# Nanobody mutations against a bacterial mRNA interferase

The target is a bacterial mRNA interferase.

Target sequence: MATFVPRKGDFVELSFRPDHGHEQHGRRPALVVSNDLFQRATGLCVVCPITRTDRKHPFHVPIPAGLGVDGVVLTDQVRSVDARAREARRLGRAPDALLDEVLAILDAVLF

Starting nanobody, numbered sequentially along the chain: QVQLQESGGGLVQAGGSLRLSCAASGNISNISNRGWYRQAPGKEREFVAAIYLTGSTRYADSVKGRFTISRDNAKNTVYLQMNSLKPEDTAVYYCASVVFDYWGQGTQVTVSS

Folding the sequences together gives this model.
């Protein structure tokens, strides 16, 4: 039985597979931005990937130091994933200010 | 709507300092990062600095160690402290929240040799 259910604001580690090949060492951090209702209804979660490569793009949000997850949140690469199929595990929780900023950017992009 | 208003530009000798201010007004409860961009004549606008809701900051490589971005949330104001100014820093400086496409009118900074 899986006891881990991703929640909005979780930092998670997921397997990301290329479209044209099989994955090798493709586990990457991401920030969960979907709510519980969406996840229960669809079996999916919506995430923004995290990368250590900071190109200073205005849509990329730096993660504050000391959280055990480093880098920038890629709001421009938001995607829907099956967290269970990607073997998700929790890395920690994002501070409210970080989550709020990411959600505000997504809101501006969509609306 | 959000209005961004820059102030503090001017003429300064190389090696000198200026402090720019960017006051935000209007419906800003959800504004993300604010930052500074600059544009010299005949050049593309380039990133200078940004400050995020977390307090994290980012700087262009050309200004690291010389410029400092900060904010005063009570005044809805972001500041850019510019030290050790060089003629290459001459530009119109814009305050922006780029994700929301909010831009100020710009303030001229001229650094004489």
């Amino acid at each position: 039985m899986a006891t881990f259910v991703p929640r909005k604001g979780d930092f998670v580690e997921l397997s990301f597979r290329p479209d044209h090949g099989h994955e090798q060492h493709g586990r990457r951090p991401a920030l969960v931005v979907s709510n519980d209702l969406f996840q229960r209804a669809t079996g999916l979660c919506v995430v923004c990937p995290i990368t250590r490569t900071d190109r200073k793009h205005p849509f990329h949000v730096p993660i504050p130091a000391g959280l055990g997850v480093d880098g920038v949140v890629l709001t421009d690469q938001v995607r829907s994933v099956d967290a269970r199929a990607r073997e998700a595990r929790r890395l920690g929780r994002a501070p409210d200010a970080l989550l709020d900023e990411v959600l505000a950017i997504l809101d501006a992009v969509l609306f | 709507q959000v209005q961004l208003q820059e102030s503090g530009g001017g003429l300064v000798q190389a090696g000198g300092s200026l402090r720019l201010s960017c006051a935000a007004s209007g419906n800003i409860s959800n504004i993300s990062n604010r930052g500074w961009y600059r544009q010299a004549p005949g050049k593309e606008r380039e990133f200078v600095a940004a400050i995020y809701l977390t307090g994290s900051t980012r700087y262009a490589d050309s200004v690291k160690g010389r410029f400092t971005i900060s904010r005063d949330n009570a005044k809805n104001t972001v500041y850019l402290q510019m030290n050790s100014l060089k003629p290459e820093d001459t530009a119109v400086y814009y305050c922006a929240s780029v994700v929301f496409d909010y831009w100020g009118q710009g303030t001229q900074v001229t650094v004489s040799s």

All structures and binding effects described here come from computer predictions, not measurements.

## N30K + S32G + N33P

How do three mutations in the binder's CDR1 loop compare with the starting sequence?

Result: The variant ranks better and becomes the parent sequence. N30 only grazes target A104, whereas K30 forms a salt bridge with target D107. The hydrogen bonds from S32 and N33 to target E101 disappear, but P33 packs against target E101 and I105. The charge pair and nonpolar packing may outweigh the lost bonds, though no mutation can be credited individually.

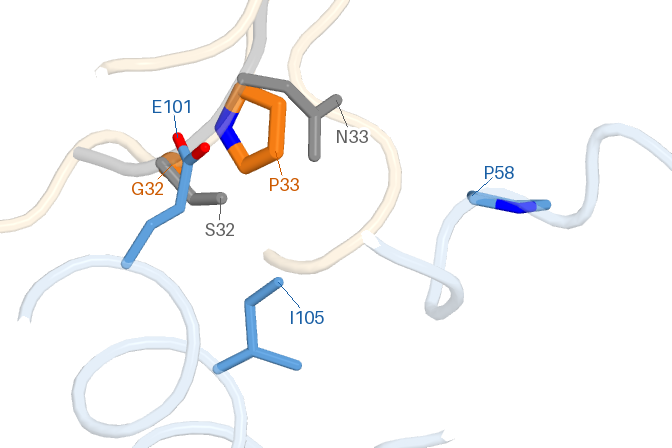
N33P and S32G near target P58, E101 and I105, with old side chains in gray, new ones in orange and target residues in blue. Throughout, dashed lines are the polar contacts of just the one model drawn; a bond that most other predictions lack is treated as absent in the text.

## P33R + T54D + R58K

What happens when charged residues replace P33 in CDR1 and T54 and R58 in CDR2?

Result: The variant ranks far worse, with no reliable predicted complex. In the parent sequence, T54 rests against target P64, A97 and L98, a nonpolar patch likely to suit aspartate poorly. R58 forms a salt bridge with target D54 and hydrogen bonds to the backbone of target H57 and H60. Lysine keeps the charge but has fewer hydrogen-bond donors.

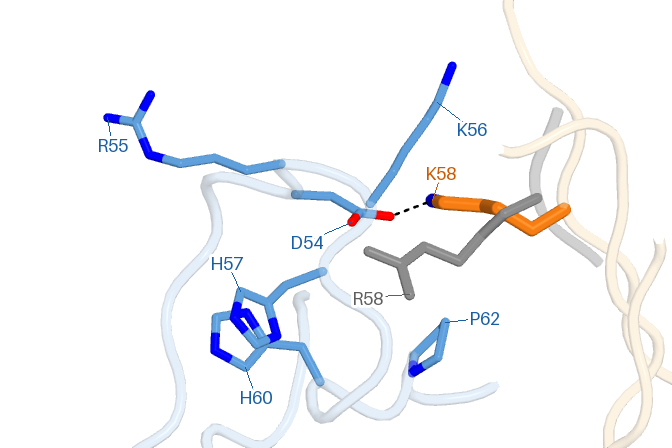
R58K beside target D54, K56, H57 and H60.

## K30R + R58N + F100Y

What follows from one mutation in each CDR?

Result: Binding is predicted to be greatly impaired, and no convincing arrangement emerges. Arginine could in principle preserve the K30 salt bridge to target D107, and tyrosine retains the ring that F100 sets against target A108. Asparagine removes the charge that R58 pairs with target D54. The cause cannot be separated here.

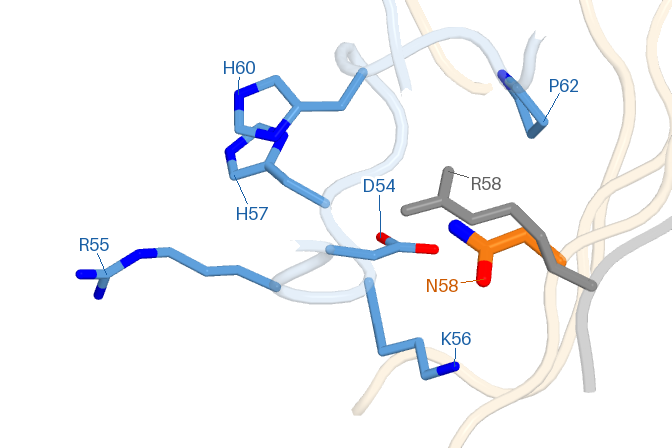
R58N with target D54, K56, H57 and H60.

## R58N + F100Y

How do these CDR2 and CDR3 mutations fare with K30 left in place?

Result: This too is a far poorer predicted binder, without a dependable pose. K30R is therefore not required for the drop. Shortening residue 58 near target D54, adding a hydroxyl near target A108, or the combination could be responsible.

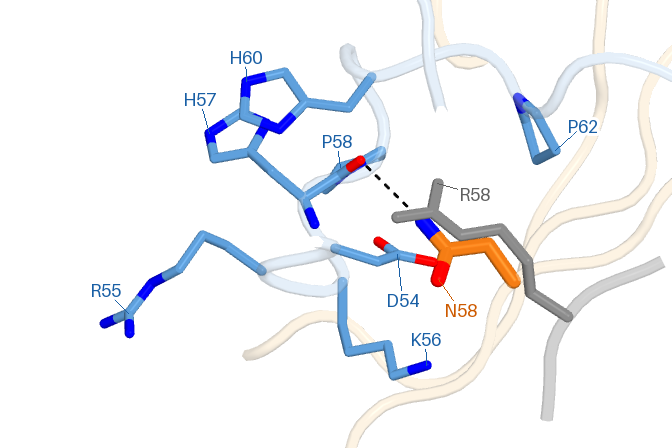
R58N near target D54, K56, P58 and P62.

## Y52S + L53M + T54S

What is the effect of changing three consecutive CDR2 residues?

Result: The variant ranks far worse, and its position on the target is uncertain. In the parent sequence, Y52 lies against target P62 and E101, L53 against target A97 and E101, and T54 against target P64, A97 and L98. The serines remove an aromatic ring and a methyl group, plausibly leaving this surface poorly filled.

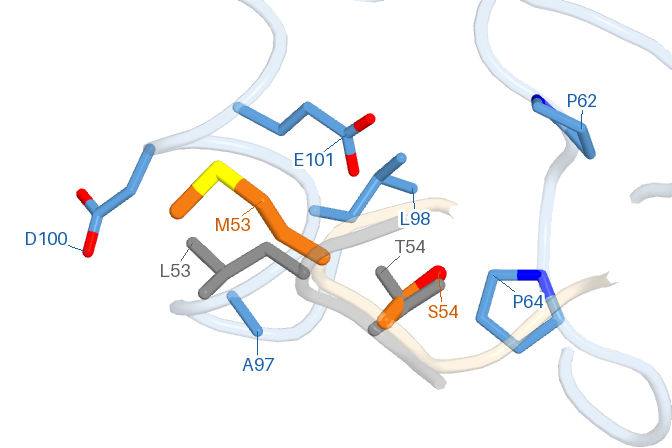
T54S and L53M beside target P64, A97, L98 and E101.

## R58N

What does this CDR2 mutation do alone?

Result: It is predicted to improve binding and is carried forward. N58 makes a hydrogen bond to target D54, replacing arginine's salt bridge, backbone hydrogen bonds and packing on target K56 and P62. Contact counting does not explain the gain, although a short, neutral side chain may sit more easily beside positively charged K56. The drop with R58N + F100Y now points to tyrosine in that background, or to the pairing.

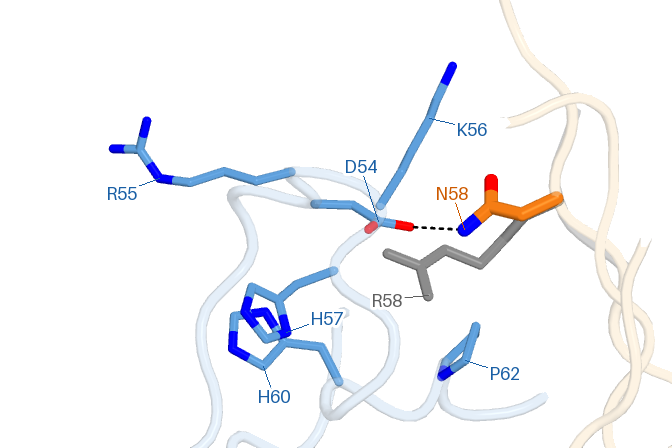
R58N alongside target D54, K56, H57 and P62.

## I31L + R34I

How does the binder respond to two more CDR1 mutations?

Result: It ranks better, giving a new parent sequence. Neither position touches the target consistently, before or after. Binder V99 gains packing on target P58 and A108, while the K30 salt bridge, the N58 hydrogen bond and framework F47's contact with target K56 are lost. The effect appears indirect, perhaps through loop shape.

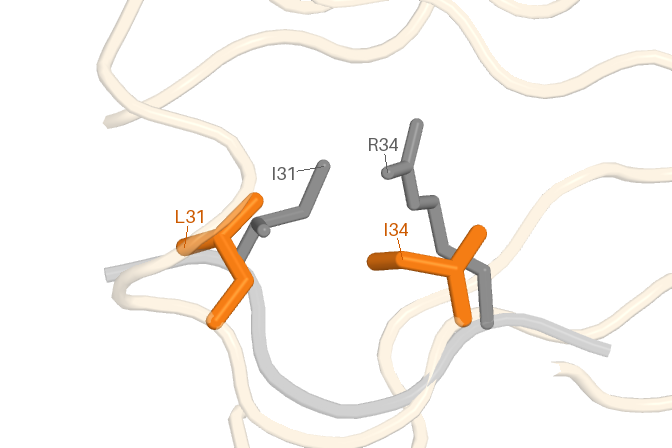
I31L and R34I, with no target residue close enough to be drawn.

## G32A + S56T + F100Y

What happens when each CDR gains a methyl or hydroxyl group?

Result: The variant is a better predicted binder, and all three mutations are kept. A32 only brushes target E101, while T56 and Y100 preserve the packing on target P62 and A108, respectively. Binder F47 and N58 regain their contacts and L53 reaches target D100, although V99 loses its recent additions.

Alanine and threonine may stiffen their loops, but no contribution is isolated. F100Y appeared earlier in two much poorer variants, so its effect seems to depend on the surrounding sequence.

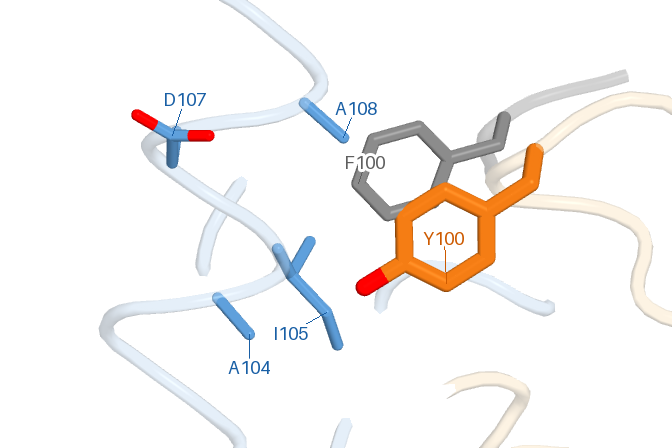
F100Y near target A104, I105, D107 and A108.

## P33I + Y100F

What comes of isoleucine in CDR1 and a return to phenylalanine in CDR3?

Result: The pair ranks far worse and yields no trustworthy complex. F100 packs on target A108 in earlier parent sequences, so suspicion falls more on P33I, without proof. Isoleucine is nonpolar but lacks proline's backbone constraint, which may position the loop against target E101 and I105.

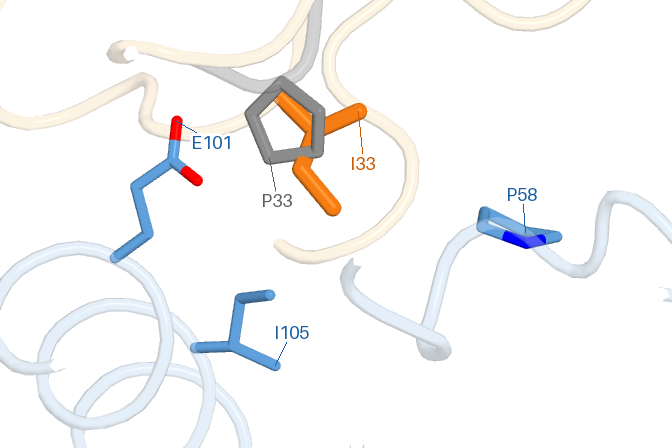
P33I beside target P58, E101 and I105.

## P33F + Y52Q + V99A

How does the binder fare with these side chains across its three CDRs?

Result: Predicted binding is much poorer, with no well-defined pose. In the parent sequence, P33 and V99 both meet target I105, V99 also meets target F59, and Y52 covers target V61, P62 and E101. Enlarging one side chain, shrinking another and making the third polar probably disrupts this fit.

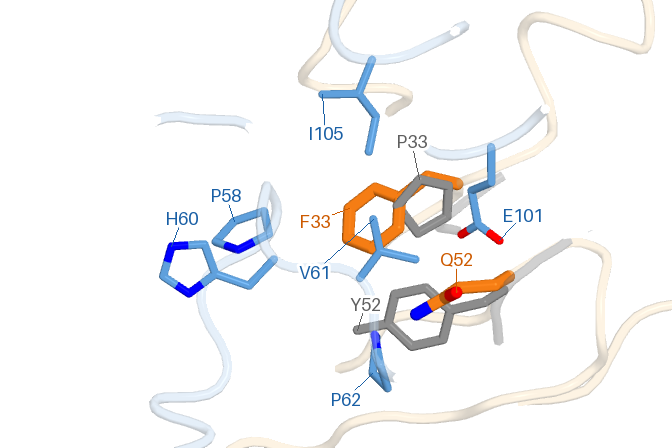
Y52Q and P33F near target V61, P62, E101 and I105.

## Y100Q

What does glutamine do in place of the CDR3 tyrosine?

Result: This single mutation is predicted to impair binding severely. Y100 packs on target A108, whereas Q100 makes only glancing contact with target A104 and A108. Binder P33 also loses contact with target E101, although A32 and V99 gain some packing. A broad ring probably covers these small, nonpolar alanines better than a flexible amide does.

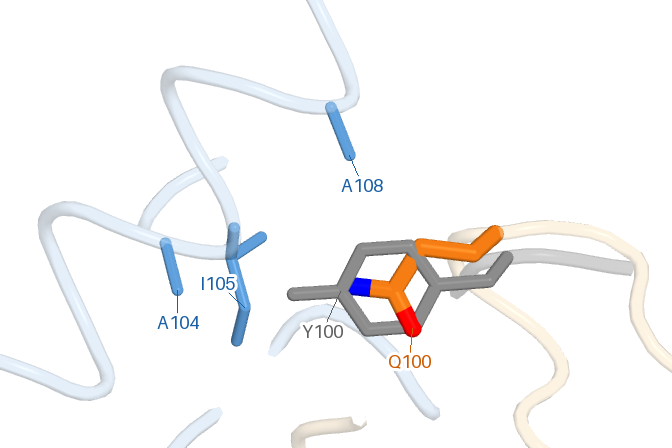
Y100Q beside target A104, I105 and A108.

## Y52P + N58R

What happens when CDR2 gains a proline and recovers its original arginine?

Result: The variant ranks far worse and cannot be placed reliably. N58, which hydrogen-bonds to target D54 and K56 in the parent sequence, is replaced. Since arginine supports a complex in earlier sequences, Y52P is the likelier main cause: it removes the ring over target V61 and P62 and may distort the backbone.

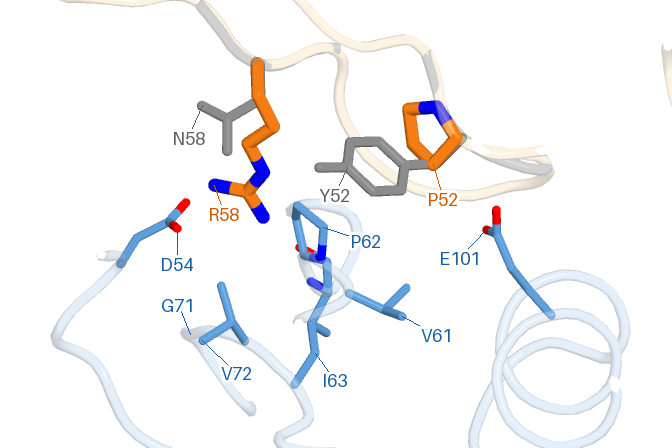
N58R and Y52P, with the variant laid onto the earlier design's pose, near target D54, V61, P62 and E101.

## L53D + Y100V

What is the effect of aspartate in CDR2 together with valine in CDR3?

Result: A far poorer predicted binder emerges, with no credible pose. L53 packs against target D100 and E101, whose negative charges would be expected to repel aspartate. Valine also offers target A108 less surface than tyrosine. Either could contribute.

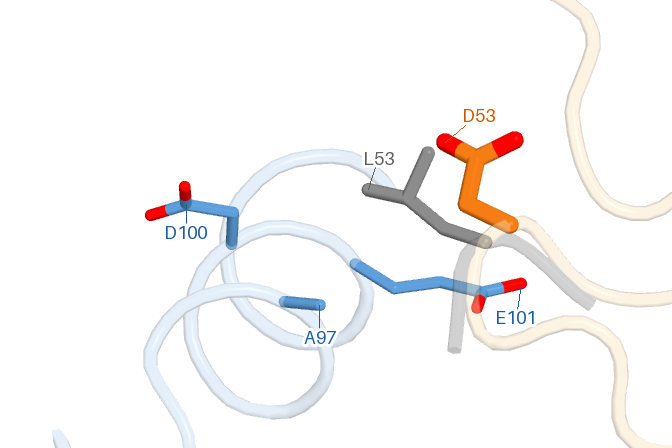
L53D near target A97, D100 and E101.

## L53K + T56Y

How do lysine and tyrosine fare at these CDR2 positions?

Result: The variant ranks worse. K53 keeps leucine's packing on target D100 and E101 and its backbone hydrogen bond to E101, but gains no salt bridge. Y56 packs on target P62, as T56 does. These unchanged contacts do not explain the decline.

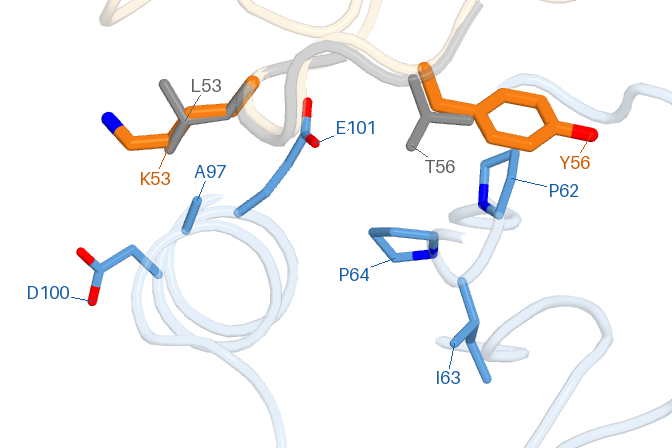
L53K and T56Y with target P62, P64, D100 and E101.

## Y52R + L53N + Y100L

What follows from two polar CDR2 residues and a CDR3 leucine?

Result: The combination is predicted to impair binding greatly. R52 gains a salt bridge to target E101 and hydrogen bonds to the backbone of target H57, P58 and H60. N53 adds one to the backbone of target A97, and L100 still packs on target A108.

However, residue 52 loses target V61, P33 shifts from target E101 and I105 to P58, and F47 leaves target K56. The new polar bonds apparently cannot offset the altered packing and the cost of shedding water.

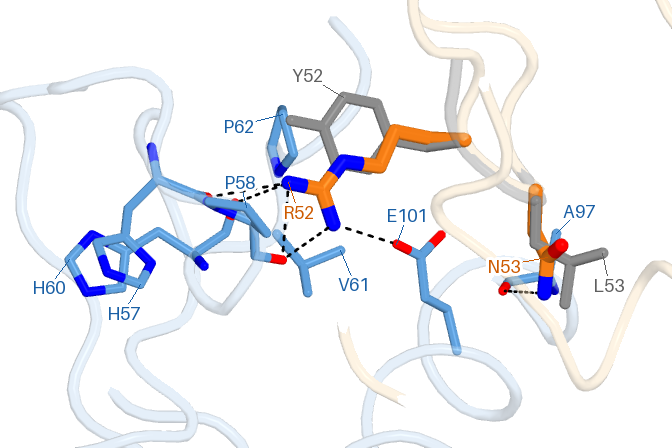
Y52R and L53N among target H57, P58, H60, A97 and E101.

## P33V + N58Y + Y100G

How does the binder respond to valine in CDR1, tyrosine in CDR2 and glycine in CDR3?

Result: It ranks far worse, and the pose is unresolved. Valine removes proline's constraint beside target I105, tyrosine replaces the compact amide bonded to target D54 and K56, and glycine leaves no side chain to cover target A108. Their individual costs are unknown.

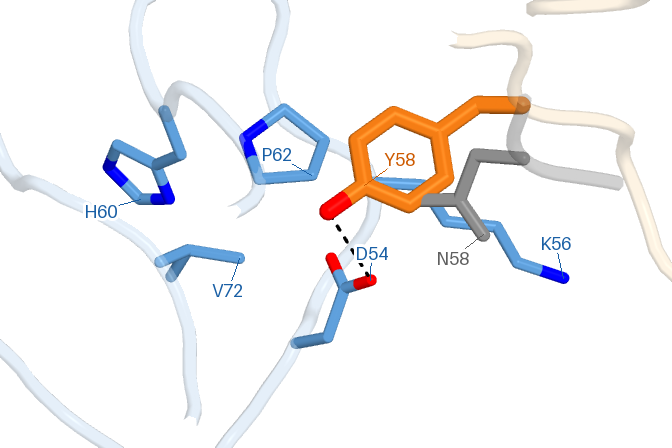
N58Y near target D54, K56, H60 and P62.

## T54R

What does arginine alone do at this CDR2 position?

Result: It makes a much poorer predicted binder. R54 forms a salt bridge with target D100 and keeps contact with target A97, but gives up threonine's packing on target P64 and L98. Binder Y52 and G55 gain contacts, while L53 loses its backbone hydrogen bond to target E101 and P33 its packing there. The long side chain seems to reach its charge partner at the expense of the loop's fit.

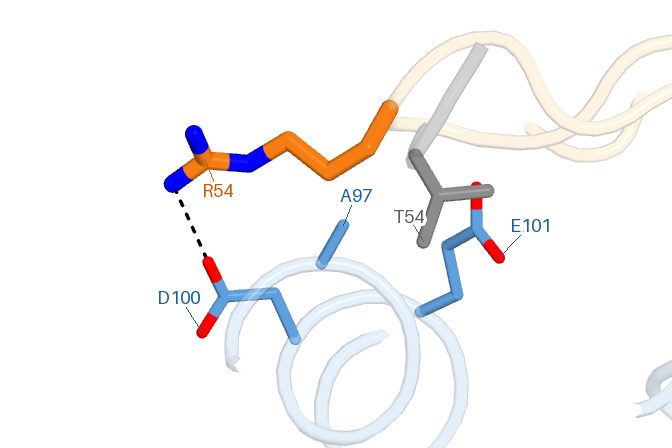
T54R, with the old binder laid onto the new pose, beside target A97, D100 and E101.

## The final design

The best design carries N30K + I31L + S32A + N33P + R34I + S56T + R58N + F100Y relative to the start. It ranks far better than the starting nanobody, and its interface is predicted with confidence.

Final sequence: QVQLQESGGGLVQAGGSLRLSCAASGNISKLAPIGWYRQAPGKEREFVAAIYLTGTTNYADSVKGRFTISRDNAKNTVYLQMNSLKPEDTAVYYCASVVYDYWGQGTQVTVSS

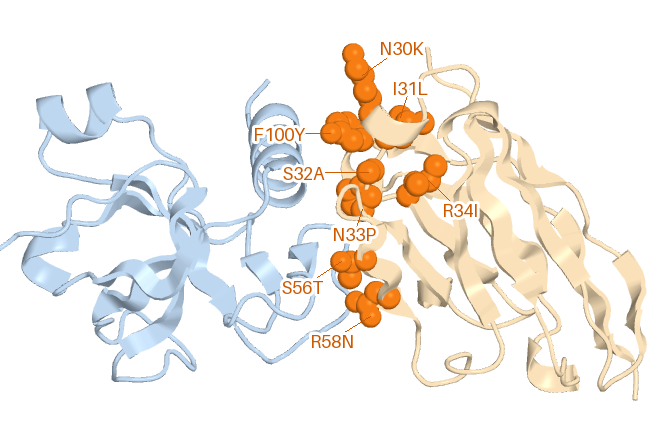
The whole final complex, with the target in pale blue, the binder in pale orange and side chains that differ from the start as orange spheres.

## What this target wants from a binder

The predictions favor close packing along the target's A97 to A108 stretch and around its P62. Single mutations give the clearest guidance: compact threonine at binder position 54 against target P64, A97 and L98; neutral asparagine at 58 near target D54 and K56; and an aromatic ring at 100 over target A108.

Combined mutations suggest, less firmly, keeping the binder's rigid P33 against target I105, aromatic Y52 over target V61 and P62, and nonpolar L53 beside target D100 and E101. Binder T56, V98 and V99 add packing on target P62, P58 and F59, respectively, while F47 and the Y59 backbone engage target K56.

The predictions argue against glutamine at binder position 100, arginine at 54 and, tentatively, a negative charge at 53. Above all, they disfavor trading established packing for extra salt bridges or hydrogen bonds.